Editing a nanobody against an anti-sigma factor antagonist

The target is an anti-sigma factor antagonist from Bacteroidota, or possibly one domain of it. Its site is a mostly helical surface that mixes hydrophobic and polar side chains.

Target sequence: MINTEKRGRIEIVSLTESKLNALTAETFREEVTLLFSENNSRVIINLTGVDYIDSTGFGALLSLLRVAKNNYGMLKLCSPEEPVKKIFSTLHLDSIFEIYSNLDECLKSFS

The binder is a 113-residue nanobody, numbered sequentially along its chain.

Starting sequence: QVQLQESGGGLVQAGGSLRLSCAASGNVSSLEYMGWYRQAPGKEREFVAAILRDGITLYADSVKGRFTISRDNAKNTVYLQMNSLKPEDTAVYYCASDFGSYWGQGTQVTVSS

The predicted pose of the binder on its target:
Amino acid sequence: MINTEKRGRIEIVSLTESKLNALTAETFREEVTLLFSENNSRVIINLTGVDYIDSTGFGALLSLLRVAKNNYGMLKLCSPEEPVKKIFSTLHLDSIFEIYSNLDECLKSFS
Amino acid sequence: QVQLQESGGGLVQAGGSLRLSCAASGNVSSLEYMGWYRQAPGKEREFVAAILRDGITLYADSVKGRFTISRDNAKNTVYLQMNSLKPEDTAVYYCASDFGSYWGQGTQVTVSS
């Protein structure tokens, strides 16, 4: 479901699917949750290529944000495609997720 | 499936208050996001307020300090307390759940000057 890349202490997550929906969200949540098995984990979800997130997908992302906070870790999002970026704004969820235009800006935010 | 039923709309003078309710029924076991949107005639629907299952609240800038959203998880009901109402608050108010997957029929709020 995901590909991971580590840069220093930061795990960078990419989806192998273009949709975060009822078919993919639970597996995505389970796999990313494992990256928070230790305290102080730093995880970026790179949304490049993700063109659809439904209610199950947003639920998974919110669950991961809570897991990160409970483990004193950080969850950040980057590179949302325009349709997805608009949905975050419409739902007013961009006030609680840290979302960056691209991976480089997101990586700089950990300095 | 989830059904949403709004109530509490009506006519009120500017400066007045109304309390809207939205009761959810059906398959309600995982309702994470419940919220209110509004649509005035000739305008697009806009976000008003939302509340998450854990109690985190979200507000549009135009209503902060005047509106308060709350929820009763045991009753699967969300409330919108609207104080200091202005004529520009006049709209049909819609309850939404499941990140916008389910919508109620709307309840009219009219604020006269």

All structures and effects described here are computed predictions for the interface, not measurements.

In the starting model, binder F99 in CDR3 lies against target S55, F58, G59, L62, L91 and L93, with binder Y33 beside it on the last two. Binder E32 and D54 form salt bridges with target R66, while binder F47, L58 and Y59 meet target H92. This design is the initial running best.

In trial 1, swapping in L58->N and D98->Y is predicted to leave the nanobody a much weaker binder. L58 in CDR2 packs against target H92, and D98 in CDR3 hydrogen-bonds to target S55. The variant has no reliable pose. A polar amide may cover the histidine poorly, or tyrosine may crowd the serine, but the two effects cannot be separated.

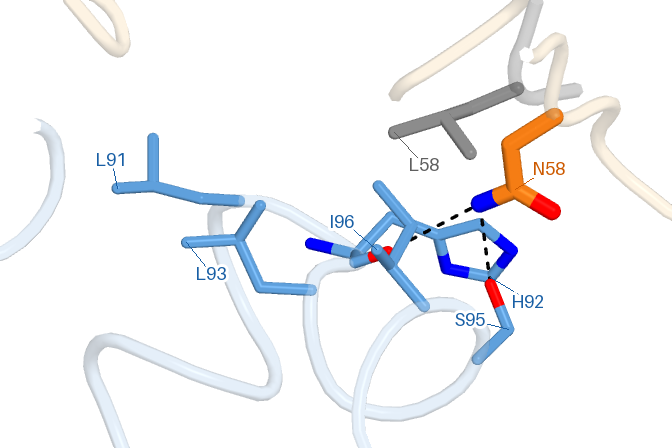
L58->N near target H92 and I96, with the old side chain gray, the new one orange and target residues blue. Each close-up shows one of several predicted models, with close polar atoms joined by dashes; the discussion ignores those that don't recur across predictions.

In trial 2, V28->T and S101->R may render the binder more potent than the running best, by the prediction. Position 28 in CDR1 makes no lasting target contact with either side chain, and position 101 in CDR3 only grazes target S55 before and after. Framework F47 gains packing on target L91, but the edited residues' own contacts do not explain the gain. Both edits are carried forward.

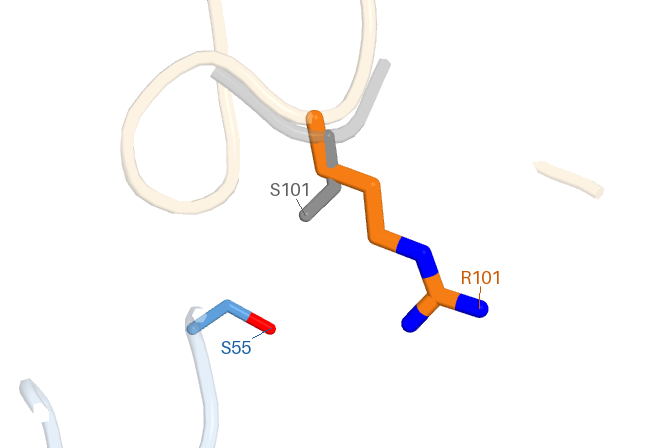
S101->R beside target S55.

Trial 3 enters Y59->Q and F99->W, a large predicted regression from the running best. Y59 in CDR2 bonds to target H92 through its backbone, while F99 sits in the hydrophobic patch around target F58, L91 and L93. No dependable pose emerges. Tryptophan may be too bulky for that patch, although the glutamine could also contribute.

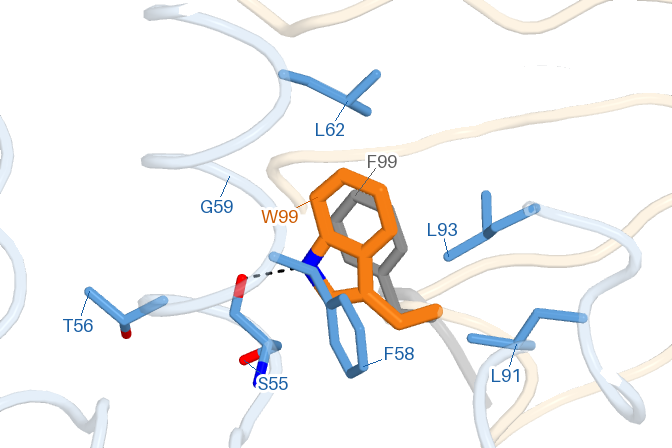
F99->W among target F58, G59, L91 and L93.

According to the prediction, the E32->D and Y59->W variant of trial 4 binds far worse than the running best. In CDR1, aspartate keeps the salt bridge to target R66 but, being one carbon shorter, loses the packing on target L62. W59 keeps the backbone bond to target H92. Elsewhere, binder Y33 and F47 stop packing on target L91, and framework Y37 loses its bond to the backbone of target T90. Preserving the charge evidently does not guarantee the surrounding fit.

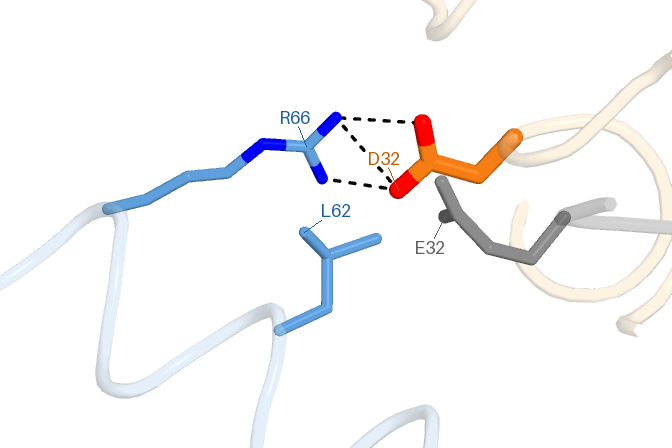
E32->D beside target L62 and R66.

The D54->Q and F99->W variant of trial 5 is likely to bind much less avidly than the running best, and cannot be placed with confidence. Glutamine removes the charge with which binder D54, in CDR2, pairs with target R66. Tryptophan at 99 has now fared badly with two different partners, which strengthens the suspicion that it fits poorly without isolating its effect.

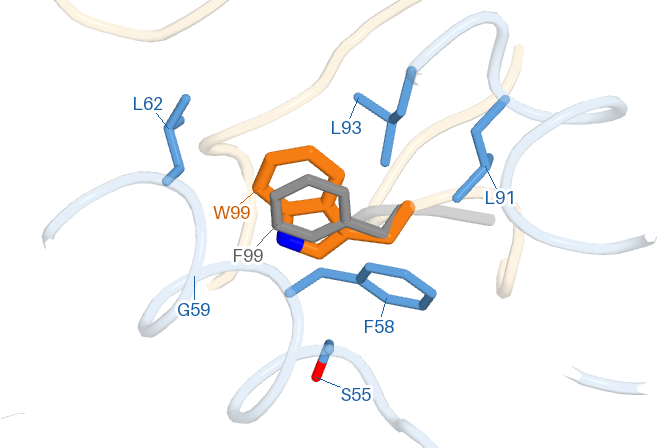
F99->W with target S55, F58, L62 and L91.

Under Y33->D and D54->W in trial 6, predicted affinity goes down sharply. Y33 in CDR1 packs on target L91 and L93 and hydrogen-bonds to the L91 backbone. Aspartate would put a charge beside those leucines, while tryptophan at binder position 54 cannot form the salt bridge to target R66. Either could explain why the model finds no settled pose.

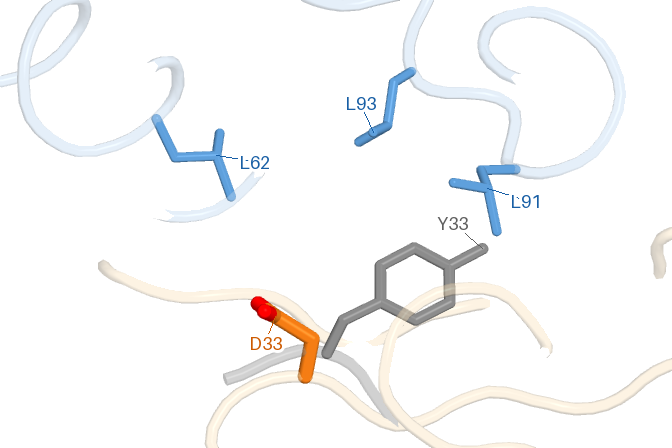
Y33->D near target L62, L91 and L93, with the variant laid onto the earlier design's pose.

In trial 7, swapping in L52->V and F99->P is expected to leave a far weaker binder, sitting in a different pose. V52 in CDR2 retains the leucine's contact with target L62 and adds target G59. P99 still touches target S55, F58 and L91, but gives up G59 and L93 and meets the target's D54 instead. Proline's small ring probably cannot fill the space of a phenyl group, and it also constrains the loop.

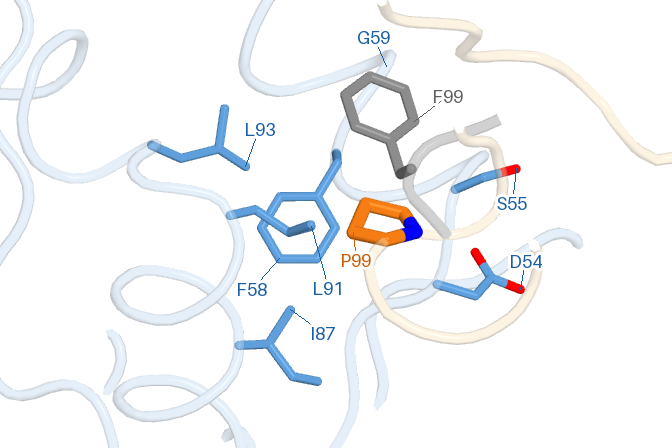
F99->P among target D54, S55, F58 and L91.

In trial 8, E32->Q and Y33->W may render the binder much less potent in the model. Neutral Q32 hardly reaches target R66, losing both the salt bridge and the packing on target L62. W33 stays on target L91 but loses target L93 and the backbone hydrogen bond, and binder F47 also leaves L91. The larger ring ends up engaging less of the site.

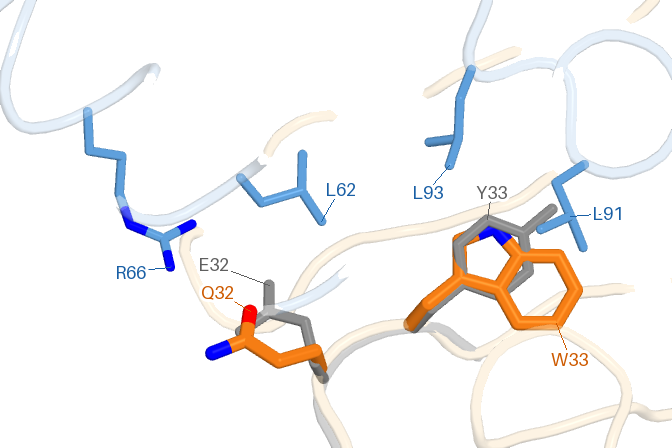
Y33->W and E32->Q near target L62, R66, L91 and L93.

Trial 9 enters F99->N and G100->I, another large predicted regression, with no trustworthy pose. Asparagine puts a small polar group where the phenyl ring meets target F58 and the leucines. Isoleucine adds bulk at a CDR3 glycine that only brushes target L91. Loss of the ring is a plausible cause, though the branched neighbour may also strain the loop.

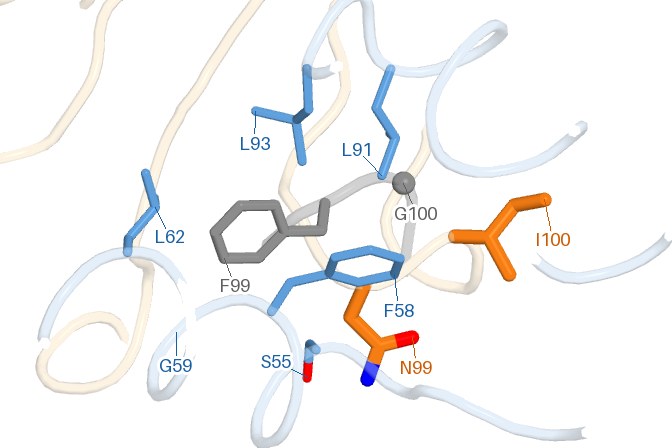
F99->N and G100->I near target F58, L91 and L93, with the variant overlaid on the earlier pose.

According to the prediction, the E32->Y and Y33->A variant of trial 10 binds far worse than the running best. Its placement is uncertain. Tyrosine cannot supply the charge that E32 offers target R66, and alanine removes the ring lying on target L91 and L93. An aromatic residue one position earlier does not appear to compensate.

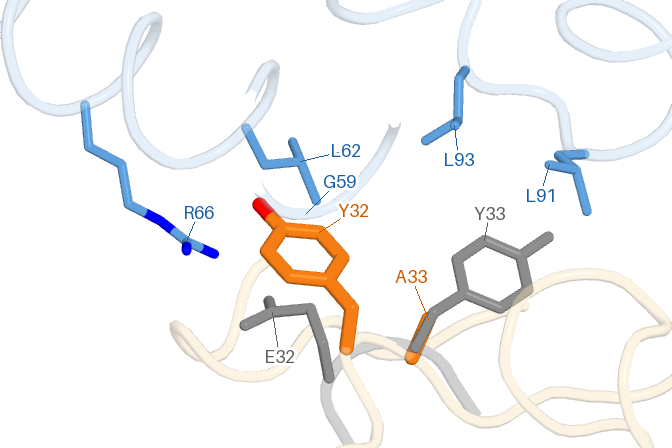
E32->Y and Y33->A near target L62, R66, L91 and L93, with the variant overlaid on the earlier pose.

The L58->V and D98->T variant of trial 11 is likely to bind much less avidly than the running best. V58 keeps the packing on target H92 and adds target I96, but T98 loses the hydrogen bond to target S55. Binder Y59 also loses its backbone bond to H92, and binder F47 its contact with target L91. The added hydrophobic contact seems a poor exchange for these losses.

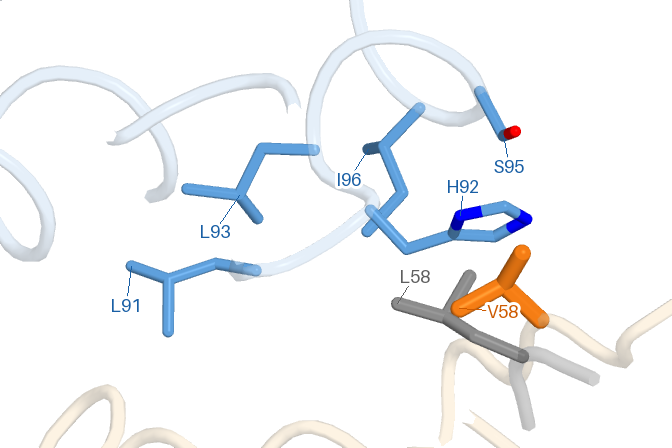
L58->V beside target H92 and I96.

Under L31->I and G100->L in trial 12, predicted affinity goes up. Position 31 in CDR1 has no consistent target contact in either form. L100 packs on target L91, which glycine scarcely touched, so it plausibly extends the hydrophobic surface next to binder F99, though its share is not isolated. Binder F47 loses its own L91 contact, suggesting that this contact is dispensable. Both edits join the running best.

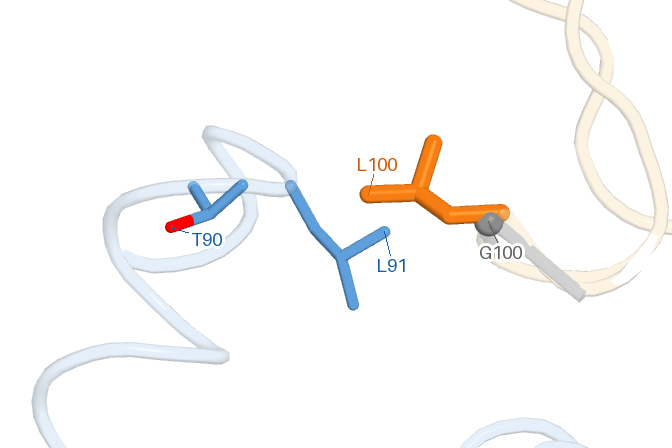
G100->L beside target T90 and L91.

In trial 13, swapping in F99->T and L100->T is predicted to leave a much weaker binder with no well-defined pose. Both original side chains pack on target L91, and F99 also spans target F58, L62 and L93. Two small, partly polar threonines probably leave too much of this hydrophobic surface uncovered.

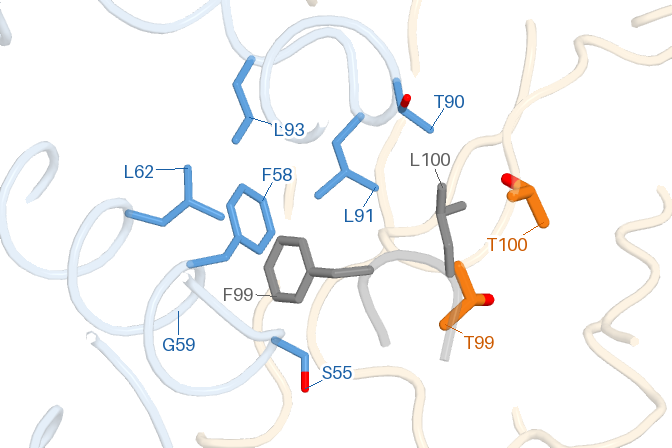
F99->T and L100->T near target F58, L62, T90 and L91.

In trial 14, M34->T and T57->L may render the binder more potent than the running best, as modelled. Neither position 34 in CDR1 nor 57 in CDR2 holds a steady target contact, before or after. Yet binder Y37 and L100 now pack on target T90, and binder F47 returns to target L91. Binder R53 also no longer sits close to the like charge of target R66. The edits may act indirectly, by adjusting how the loops sit, and both are carried forward.

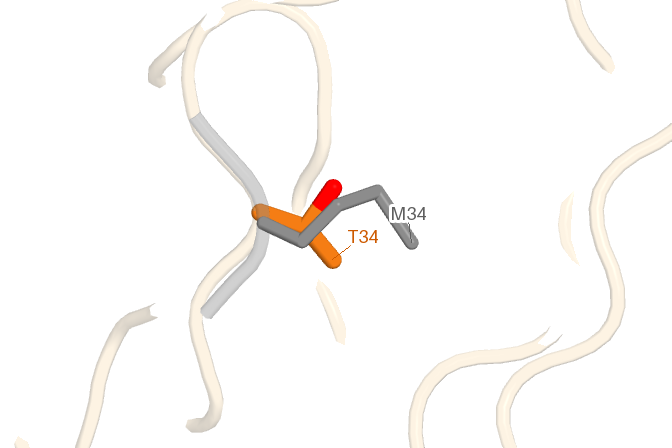
M34->T, with no target residue close enough to be drawn.

Trial 15 enters L58->I and F99->D, predicted to fall far behind the running best. I58 keeps target H92 and adds target I96. D99, however, abandons the whole hydrophobic patch and touches only the target's D54, another acid. Binder Y33, I56 and D98 gain some packing, but binder E32 loses its salt bridge, and binder Y37 and F47 lose packing on target T90 and L91. A carboxylate seems ill suited to the place the ring occupied.

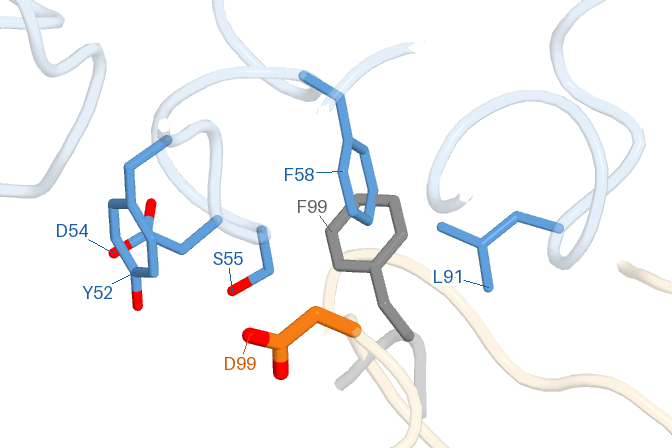
F99->D near target D54, S55, F58 and L91, with the old binder laid onto the new pose.

According to the prediction, the L58->F and F99->Q variant of trial 16 binds far worse than the running best. Phenylalanine adds bulk against target H92, while glutamine replaces the ring in the hydrophobic patch with a flexible polar chain. Without a credible pose the contacts cannot be compared, but the result agrees with the other polar replacements at 99.

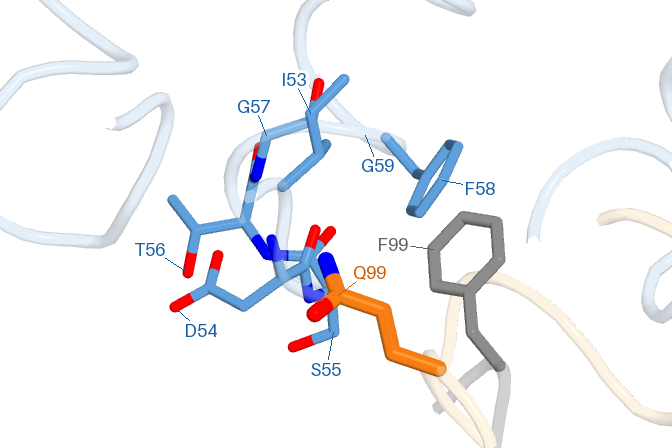
F99->Q near target S55, F58 and G59, with the variant overlaid on the earlier pose.

The L58->S and F99->Y variant of trial 17 is likely to bind much less avidly than the running best. S58 trades packing on target H92 for hydrogen bonds to H92 and target S95. Y99 keeps target S55, F58 and L91 but loses G59, L62 and L93. Binder I56 gains target I96, while the E32 salt bridge and some Y37 and F47 packing disappear. Even one added hydroxyl may be hard to accommodate at 99, although the serine shares the suspicion.

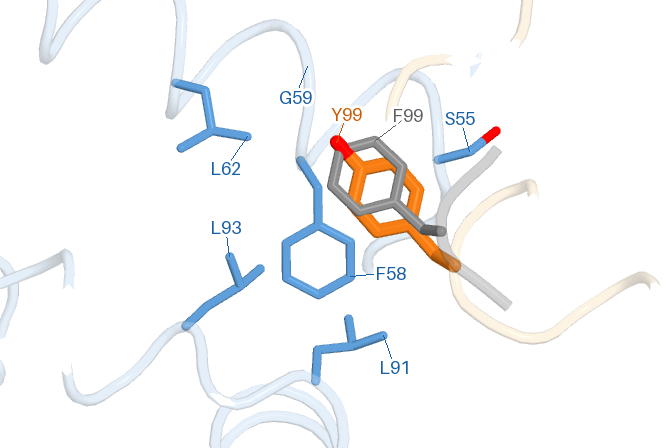
F99->Y among target F58, G59, L62, L91 and L93.

Under Y33->F and L52->F in trial 18, computed affinity drops steeply and the pose becomes unreliable. F33 lacks the hydroxyl with which tyrosine can bond to the target L91 backbone, and F52 puts a larger ring where leucine meets target L62. Both edits look conservative, yet a lost bond, crowding or both may be enough to unseat the binder.

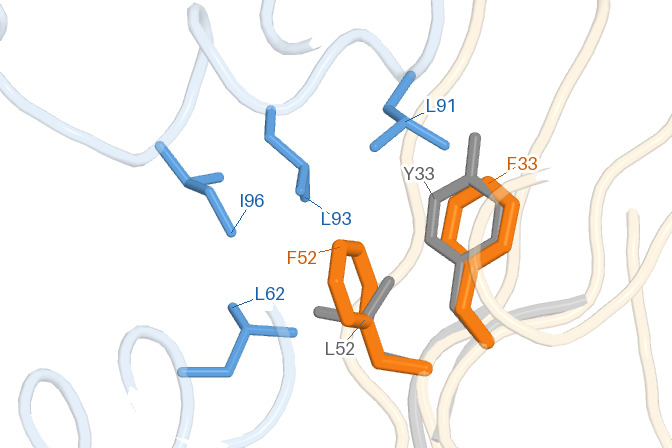
L52->F and Y33->F near target L62, L91 and L93, with the variant overlaid on the earlier pose.

In trial 19, swapping in Y33->R and Y59->S is expected to leave a far weaker binder. R33 preserves the backbone bond and packing at target L91 but loses target L93, and S59 keeps its backbone bond to target H92. Binder F47 leaves L91, and binder R101 loses a hydrogen bond that it makes to target S55 in the running best. Like tryptophan, arginine reaches only one of the two leucines, suggesting that tyrosine's shape matters as well as its bonding.

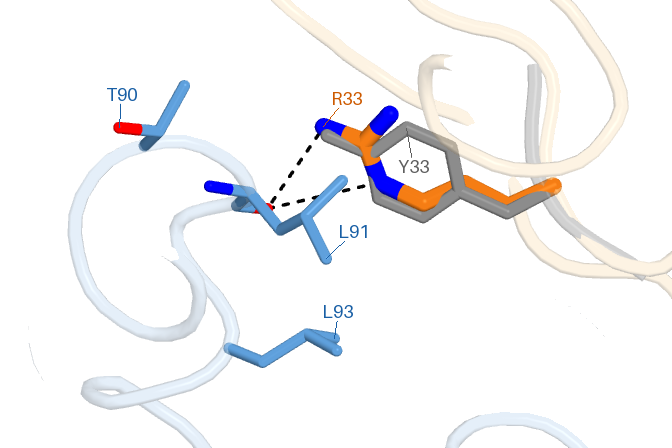
Y33->R beside target T90, L91 and L93.

The best design overall is the one from trial 14, carrying V28->T, L31->I, M34->T, T57->L, G100->L and S101->R. It has a confidently modelled interface and is predicted to bind far better than the starting design.

Final sequence: QVQLQESGGGLVQAGGSLRLSCAASGNTSSIEYTGWYRQAPGKEREFVAAILRDGILLYADSVKGRFTISRDNAKNTVYLQMNSLKPEDTAVYYCASDFLRYWGQGTQVTVSS

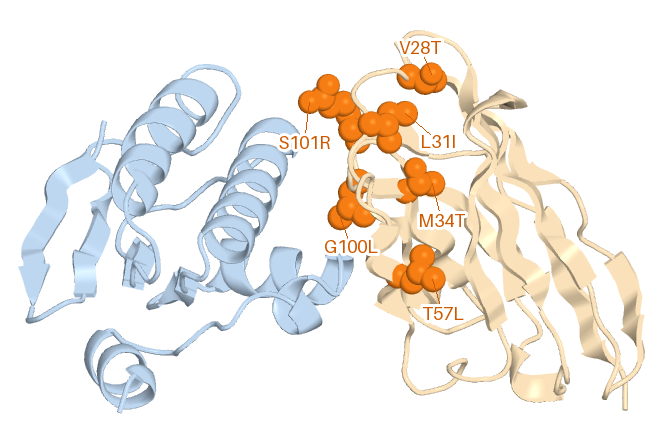
The final complex, with the target pale blue, the binder pale orange and side chains that differ from the start as orange spheres.

Because the edits come in pairs, preferences at single positions remain inferences. The predictions favor a hydrophobic centre, with phenylalanine at binder 99 against target F58, G59, L62, L91 and L93. Beside it they favor tyrosine at 33, which covers two target leucines and bonds to the L91 backbone, and leucine at 100 on target T90 and L91.

Around that centre, they favor binder E32 and D54 as acids facing target R66, and binder D98 and R101 as hydrogen-bonding partners for target S55. Binder L52 and L58 supply medium-sized hydrophobic side chains for target L62 and H92. Framework Y37 and F47 cover target T90 to H92, and binder Y59 is best retained even though its bond comes from the backbone.

The predictions argue against polar, charged, smaller or bulkier replacements at 99, against replacing Y33, and against removing the acids near target R66. An extra contact with target I96 does not make up for losses elsewhere. What they favor is keeping the established contacts and editing the positions around them, where the starting side chains touch the target lightly or not at all.